# Designing a minibinder against fibrinogen-like protein 1

This site on fibrinogen-like protein 1 is built from loops and short helical stretches that mix aromatic and aliphatic side chains with exposed backbone polar groups. A binder has to cover the nonpolar patches while replacing the hydrogen bonds to water that it removes. The starting point is a helical minibinder of 66 residues.

Target sequence: METDGGGWTVIQRRQDGSVNFDRSWSEYKDGFGDLHTEYWLGNAHIHDLSSQGDYTLRIDLEDWSSLHKHALYQSFSIEDEATQFRLHVSGFSGTVEDSFSWYHDKQGFSTPDTGNVCAEISHAGWWYNQCFYANLNGVYYKGGRYSPKVKNPLGPDGIVWFTWKDSDYYSLRRVSMMIRPRTFRPHLSP

Starting binder: MKKYEEKVKELFGDEPPHIYKYFLKIKEELEKLSEEDKEKFEEEVEKAENLNEVKRVIYKFLKEKQ

Co-folded model of the target and the binder:
């Protein structure tokens, strides 16, 4: 939470594949994982935080060559469970090309047990469209590049930020998603 | 697999180009189905109203093959 002057609440972290992200609706709602390694904070908690005021979202990304980039979204919130925690995200900037807001904004959340084919193919919970341009809760593939070796011809399921390699088949090494109030501490710099 | 290609083009709209490439790759796997299953696949895919419904039909025929 000390990145870019601090005040960040981490809502998701990936670093080593120690936590299974192929989880149910109730698990994605309530949160899962280990706060010291990999976790998902929980859609109910994220909604409670992001609905109380104006929040900024930061996503830190790292590949297997130790290249670091980030995305910043000036506006971030999710609606409540009645709308499947529908995503609102806009105001993109950062050192990476946007693979998130323009494709995923306004989408509801889905998990493999909700009857959504994208979540079933991707083995994850996310704000799927048809299906994704970003898939940060995907399967952890060490080494970056992966292929459908396990005979899953139905599509990619890795930790993907498409514009990183212009490919669905490069899985990132580390990801952090974090939020904070938008207008707090205007003198801090990244 | 003419109907499949036509349905995908109909529903594709302004999706990113790599999404279309996915459907072209899947066509190769669909061509491996029996002629009976190909006919049933195309009958079901004609009913799809969006690309995710097309993917559901693909899933049925390639993942849960009888």
């Amino acid at each position: 939470m000390e990145t870019d002057g601090g005040g960040w609440t981490v809502i998701q972290r990936r670093q080593d594949g120690s936590v299974n992200f192929d989880r149910s609706w109730s698990e994605y709602k309530d949160g899962f994982g280990d706060l010291h390694t990999e976790y998902w904070l929980g859609n109910a908690h994220i909604h409670d935080l992001s609905s109380q005021g104006d929040y900024t979202l930061r996503i830190d990304l790292e590949d297997w060559s130790s290249l670091h980039k980030h995305a910043l979204y000036q506006s971030f919130s999710i609606e409540d469970e009645a709308t499947q925690f529908r995503l609102h995200v806009s105001g993109f900037s950062g050192t990476v090309e946007d693979s998130f807001s323009w494709y995923h904004d306004k989408q509801g959340f889905s998990t493999p047990d909700t009857g959504n084919v994208c979540a079933e193919i991707s083995h994850a919970g996310w704000w799927y469209n048809q299906c994704f341009y970003a898939n940060l809760n995907g399967v952890y593939y060490k080494g970056g590049r992966y292929s459908p070796k396990v005979k899953n011809p139905l599509g990619p399921d890795g930790i993907v930020w498409f514009t990183w390699k212009d490919s669905d088949y490069y899985s990132l090494r580390r990801v952090s998603m974090m939020i904070r109030p938008r207008t707090f501490r205007p003198h801090l710099s990244p | 697999m003419k109907k499949y290609e036509e349905k995908v083009k109909e529903l594709f709209g302004d999706e990113p180009p790599h999404i279309y490439k996915y459907f072209l790759k899947i066509k190769e796997e669909l061509e491996k189905l029996s002629e009976e299953d190909k006919e049933k696949f195309e009958e079901e895919v004609e009913k799809a109203e969006n690309l995710n419904e097309v993917k559901r039909v693909i899933y049925k025929f390639l993942k849960e093959k009888q």

Initially, a binder loop and helix 2 lie against the target's aromatic Trp102, Tyr103, Tyr133 and Phe162. Helix 4 crosses target Val117, Glu120 and Gln130, and both helices meet target Leu154. All mutations are in the binder, and each trial is compared with the current lead, the best design so far. Structures and outcomes alike are computed, so real binding may differ.

## Trial 1

Predicted affinity for Lys55→Leu: severely compromised. In helix 4, Lys55 rests against target Val117 and Cys131 and hydrogen-bonds to the backbone of Gln130. The variant has no reliable bound arrangement, plausibly because the shorter leucine cannot donate that bond. Lysine stays.

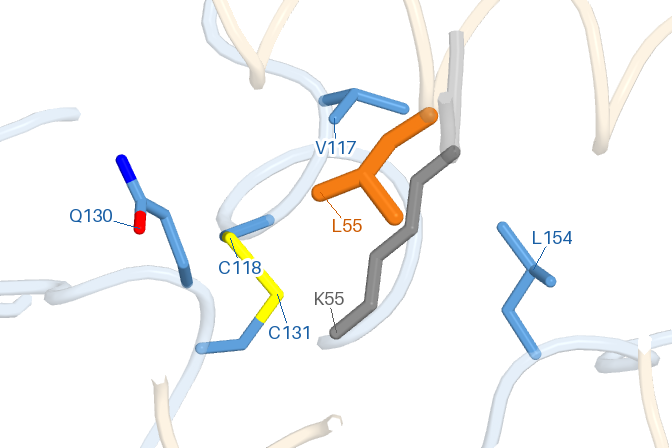
Lys55→Leu near target Val117, Gln130 and Cys131, with the old side chain gray, the new one orange and target residues blue. In every panel, a dashed line is a polar contact in that particular model; the text goes by what most predictions agree on, which may be fewer bonds.

## Trial 2

With His18→Met/Lys55→Tyr, the modelled hold on the target is far looser. His18, in helix 2, normally touches target Tyr133 and Phe162, while Lys55 supplies the bond to target Gln130. Methionine removes a ring and tyrosine a charge, and the binder cannot be placed with confidence. Their effects are inseparable, and both are dropped.

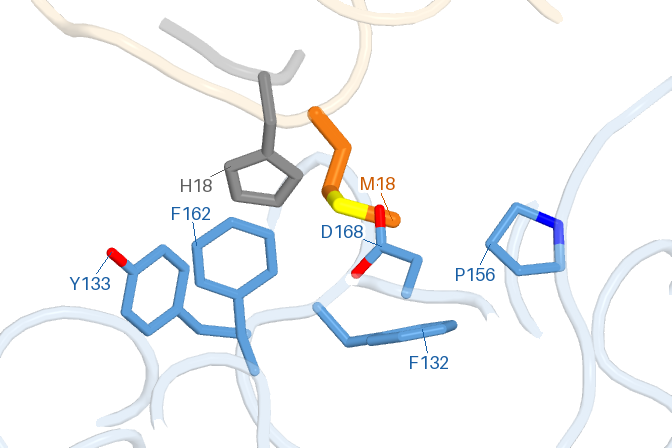
His18→Met, overlaid on the earlier pose, near target Tyr133 and Phe162.

## Trial 3

In silico, Glu15→Ser/Glu29→Arg should leave affinity about the same. Glu15, in the loop, hydrogen-bonds to target Tyr103 and Gln130, whereas the short serine finds no lasting partner. In helix 2, Glu29 only grazes target Pro153, while arginine bonds to the backbone of target Trp102. The binder sits differently, so this is more than a local exchange. Neither mutation is kept.

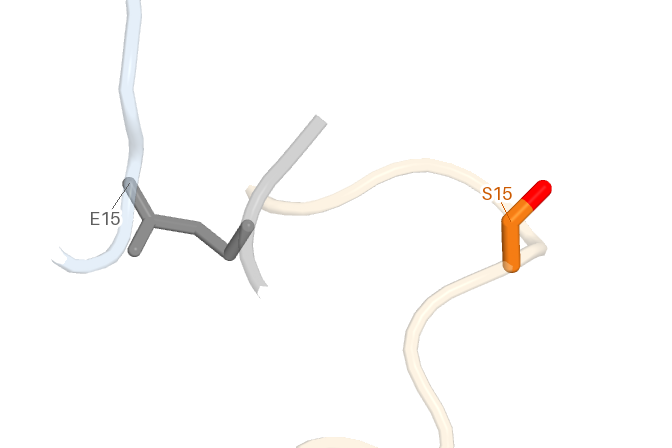
Glu15→Ser, with the old binder overlaid on the new pose and no target residue close enough to draw.

## Trial 4

Predicted affinity for Leu62→Ile: improved. Both isomers lie against target Leu154 from helix 4. Branching closer to the backbone may fit this nonpolar neighbor better, though the contacts alone do not explain the gain. Ile62 enters the current lead.

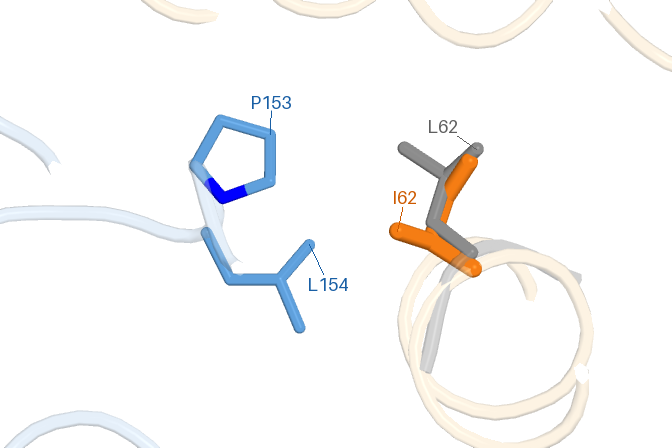
Leu62→Ile beside target Pro153 and Leu154.

## Trial 5

Lys63→Leu is expected to loosen the hold greatly. Lys63, late in helix 4, only brushes target Asn152 and Leu154 in the current lead, yet the variant yields no dependable pose. Such light contact does not account for so large an effect. Lys63 remains.

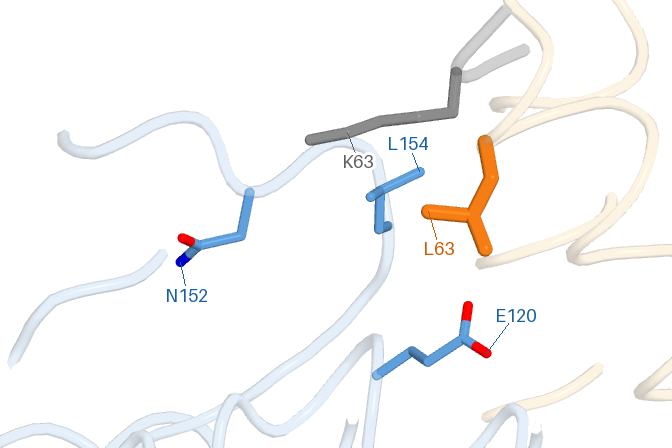
Lys63→Leu near target Glu120, Asn152 and Leu154.

## Trial 6

In silico, Lys55→Ile should lower affinity sharply, and the binder's placement becomes uncertain. Isoleucine could in principle suit target Val117 and Cys131, but like leucine it offers nothing to the Gln130 backbone. Nonpolar bulk alone seems insufficient here, and lysine is retained.

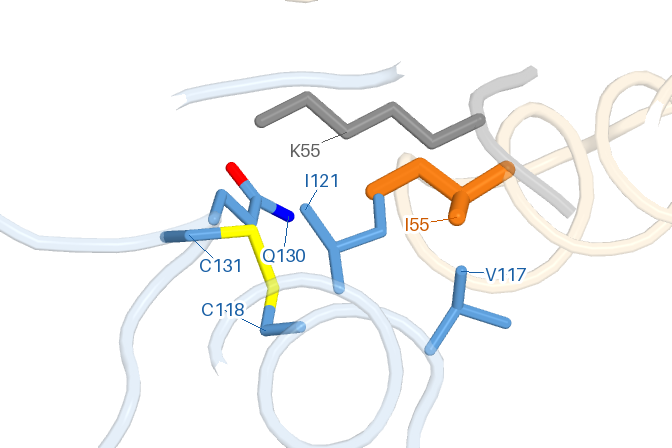
Lys55→Ile among target Val117, Ile121, Gln130 and Cys131.

## Trial 7

Predicted affinity for His18→Arg: compromised. Arginine keeps target Phe162 but leaves Tyr133, reaching Asp166, a salt bridge with Asp168, and the backbones of Phe162, Lys165 and Asp166.

Other contacts shift too. Binder Glu15 trades target Gln130 for Tyr133, binder Pro16 and Ile19 gain Phe162, Pro16 loses Tyr103, and binder Tyr22 loses its bond to the Leu154 backbone. The new polar contacts apparently fail to repay this disturbance, so His18 stays.

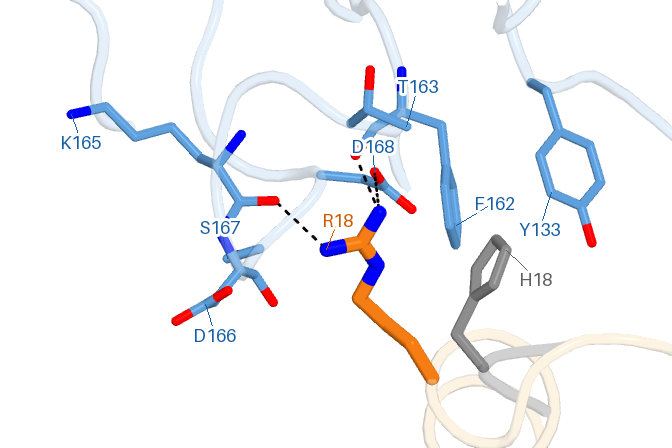
His18→Arg near target Tyr133, Phe162, Lys165, Asp166 and Asp168.

## Trial 8

Under Leu51→Val, the computed hold is much looser. Leu51, in helix 4, lies against target Gln130 and hydrogen-bonds to it through its own backbone. Valine keeps no steady contact, and the binder adopts another pose. A shorter, β-branched side chain may seat this backbone poorly. The mutation is discarded.

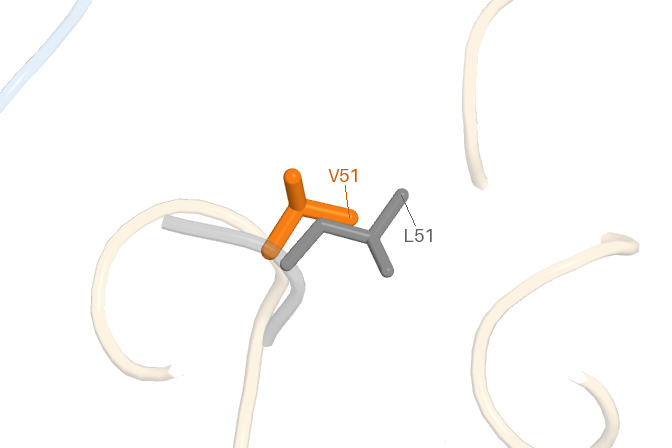
Leu51→Val, with the old binder overlaid on the new pose and no target residue within drawing range.

## Trial 9

In silico, Lys25→Arg should raise affinity. Lys25, in helix 2, has no persistent partner. Arginine lies against target Pro148 and hydrogen-bonds to Tyr169 and to the backbones of Pro153 and Gly155. The charge is unchanged, so the gain probably comes from the guanidinium group's reach and its ability to serve several acceptors at once. Arg25 is carried forward.

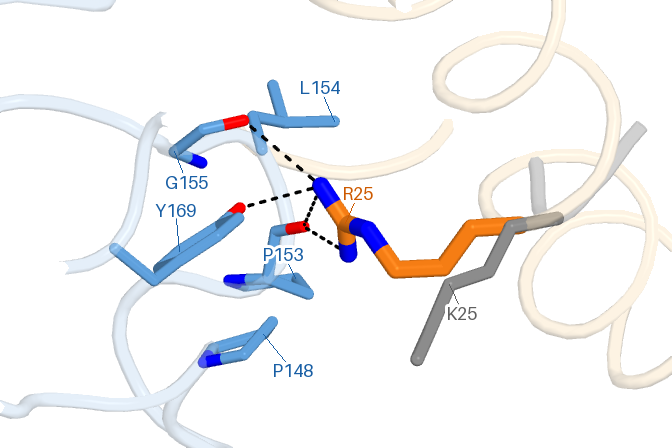
Lys25→Arg beside target Pro148, Pro153, Gly155 and Tyr169.

## Trial 10

Predicted affinity for Leu51→Phe/Arg56→Gln: severely compromised. Leu51 sits at target Gln130, while Arg56, also in helix 4, touches target Val117, bonds to the Gly115 backbone and forms a salt bridge with Glu120. No trustworthy pose emerges. Phenylalanine may crowd its site, and glutamine cannot form the salt bridge, but neither is tested alone. Both are dropped.

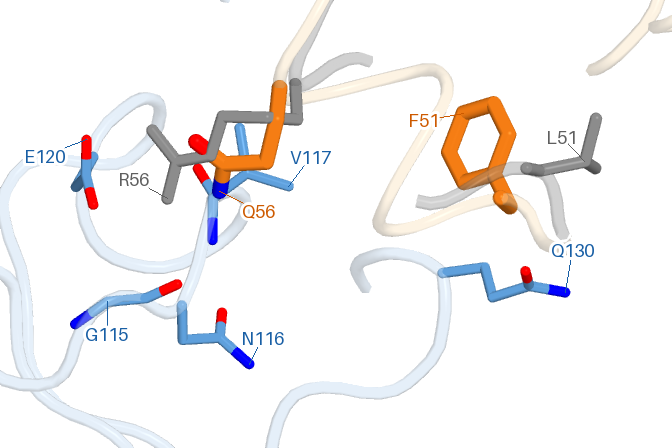
Leu51→Phe/Arg56→Gln, overlaid on the earlier pose, near target Gly115, Val117, Glu120 and Gln130.

## Trial 11

Lys55→Arg tightens the modelled hold. Arginine preserves the contacts with target Val117 and Cys131 and the bond to the Gln130 backbone, and it adds Ile121. It appears to cover more nonpolar surface while keeping the charged donor that leucine and isoleucine lack. Arg55 joins the current lead.

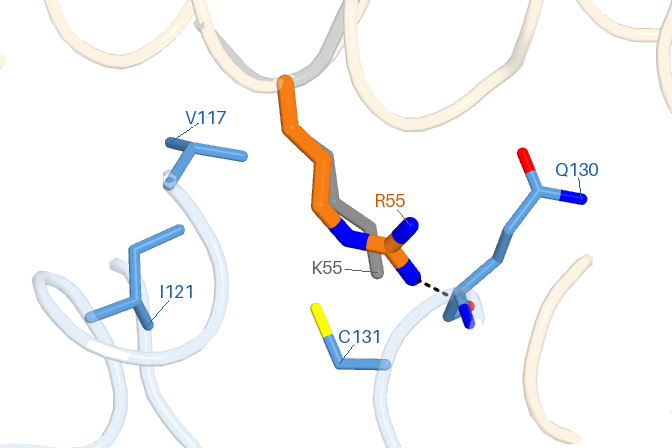
Lys55→Arg among target Val117, Ile121, Gln130 and Cys131.

## Trial 12

In silico, Tyr22→Gln should make little difference to affinity. From helix 2, Tyr22 touches target Leu154 and Pro156 and bonds to the Leu154 backbone. Glutamine keeps Pro156 and bonds to Asp168 instead, while binder Arg25 loses its bonds to the target's Pro153 and Gly155 backbones. Gains and losses seem to cancel, and tyrosine stays.

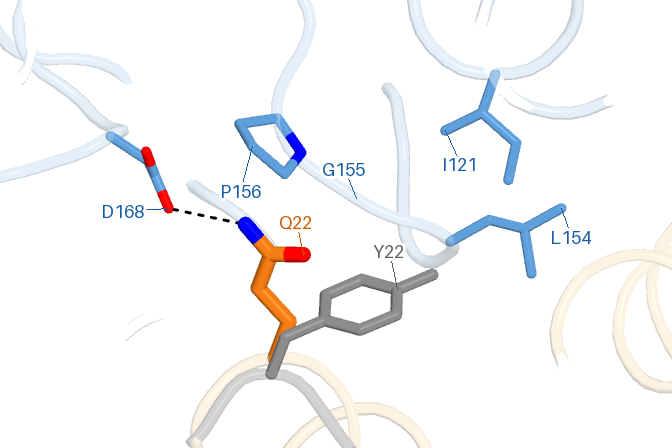
Tyr22→Gln near target Leu154, Gly155, Pro156 and Asp168.

## Trial 13

Predicted affinity for Glu15→Gln/Ile58→Leu: improved. Glutamine sheds the negative charge and the bond to target Gln130 but still touches and hydrogen-bonds to Tyr103. In helix 4, Leu58 skims target Leu154 just as isoleucine does. A neutral amide may be easier to bury, or leucine may favor the helix, but the contacts leave the gain unexplained and neither mutation is isolated. Both are kept.

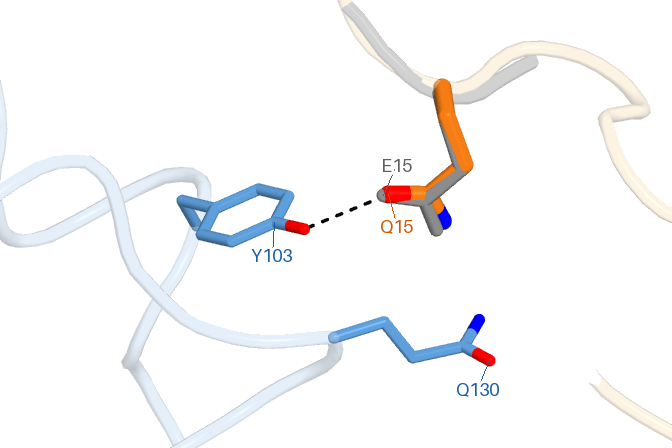
Glu15→Gln beside target Tyr103 and Gln130.

## Trial 14

With Pro16→Met, the expected hold is far looser. The loop proline nestles among target Trp102, Tyr103 and Tyr133. Methionine retains only Tyr133, and binder Gln15 loses its bond to Tyr103. Proline's rigid ring probably both fits these aromatic residues and sets the loop's shape. It remains in place.

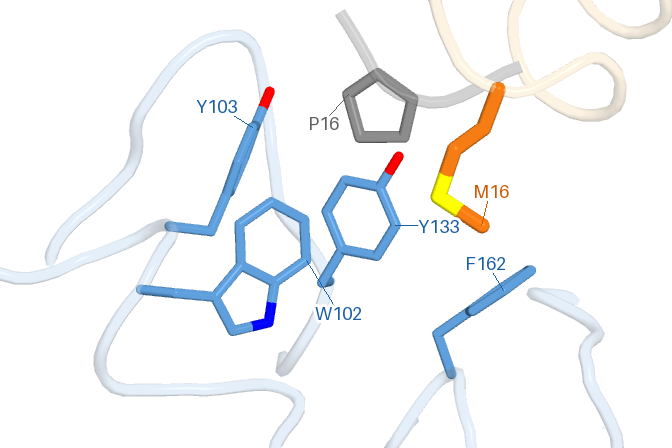
Pro16→Met among target Trp102, Tyr103, Tyr133 and Phe162.

## Trial 15

In silico, Arg25→Ile should lower affinity. The short, nonpolar isoleucine gives up target Pro148 and the bonds to Pro153, Gly155 and Tyr169. Binder Tyr22 picks up contact with target Gly155, and binder Lys63 with target Leu154, apparently without compensating. Arg25 stays.

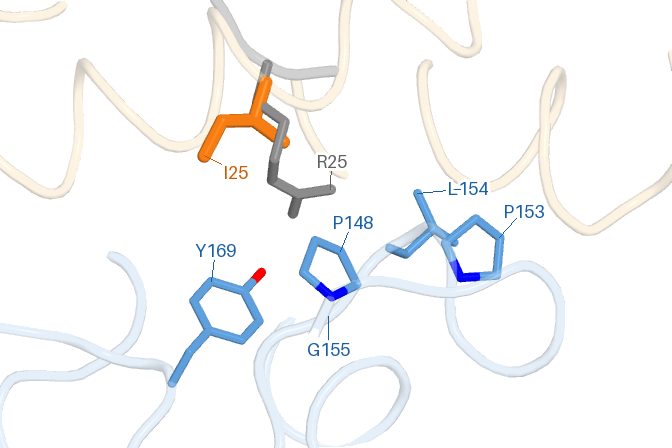
Arg25→Ile near target Pro148, Pro153, Gly155 and Tyr169.

## Trial 16

Predicted affinity for Arg55→Glu: severely compromised. Where arginine spans target Val117, Ile121 and Cys131, glutamate gives no credible complex. Its carboxylate cannot donate a bond to the Gln130 backbone and would likely be repelled by a carbonyl oxygen. Arg55 is retained.

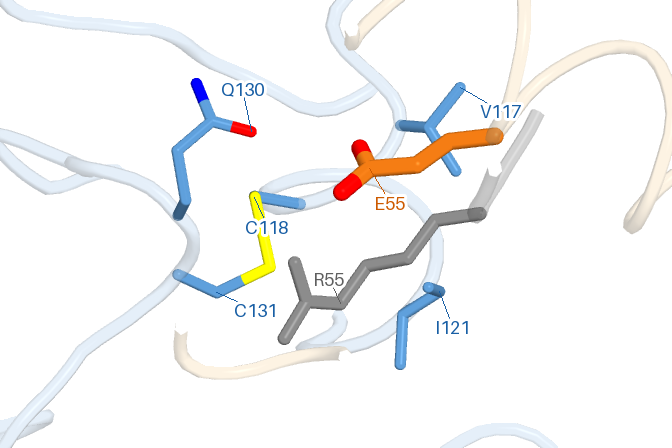
Arg55→Glu among target Val117, Ile121, Gln130 and Cys131.

## The final design

The best design comes from trial 13 and carries Glu15→Gln/Lys25→Arg/Lys55→Arg/Ile58→Leu/Leu62→Ile. It is predicted to bind far better than the start, with a confidently modelled interface.

Final binder: MKKYEEKVKELFGDQPPHIYKYFLRIKEELEKLSEEDKEKFEEEVEKAENLNEVRRVLYKFIKEKQ

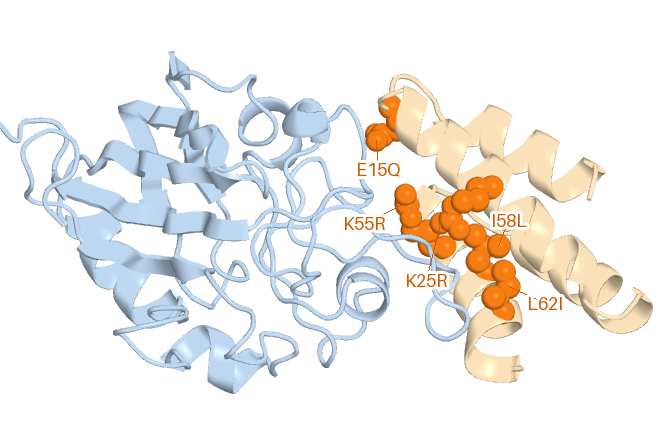
The final complex, with the target pale blue, the binder pale orange and side chains that differ from the start as orange spheres.

## What this target wants from a binder

The predictions favor long, positive hydrogen-bond donors facing the target's backbone. Binder position 55 prefers arginine over lysine, covering target Val117, Ile121 and Cys131 while bonding to Gln130. Leucine, isoleucine and glutamate there are strongly disfavored. Position 25 also prefers arginine, which reaches target Pro153, Gly155 and Tyr169 where lysine and isoleucine find no steady partner.

Against the target's aromatic patch, compact rings are favored: binder Pro16 over methionine and His18 over arginine. Beside them, binder Gln15 bonds to target Tyr103, though its benefit is seen only together with Leu58. Target Leu154 is surrounded by the binder's Tyr22, Ile26, Tyr59 and Ile62, with isoleucine preferred to leucine at 62 and glutamine tolerated at 22.

Along binder helix 4, Leu51 and Asn52 engage target Gln130, and Arg56 pairs with target Glu120, although Asn52 is untested and Arg56 is never changed alone. The predictions argue against valine at 51 and leucine at 63, where the final design's lysine bonds to the backbone of target Lys151. More broadly, they disfavor trading these interface lysines and arginines for aliphatic side chains, or gaining a salt bridge at the expense of neighboring contacts.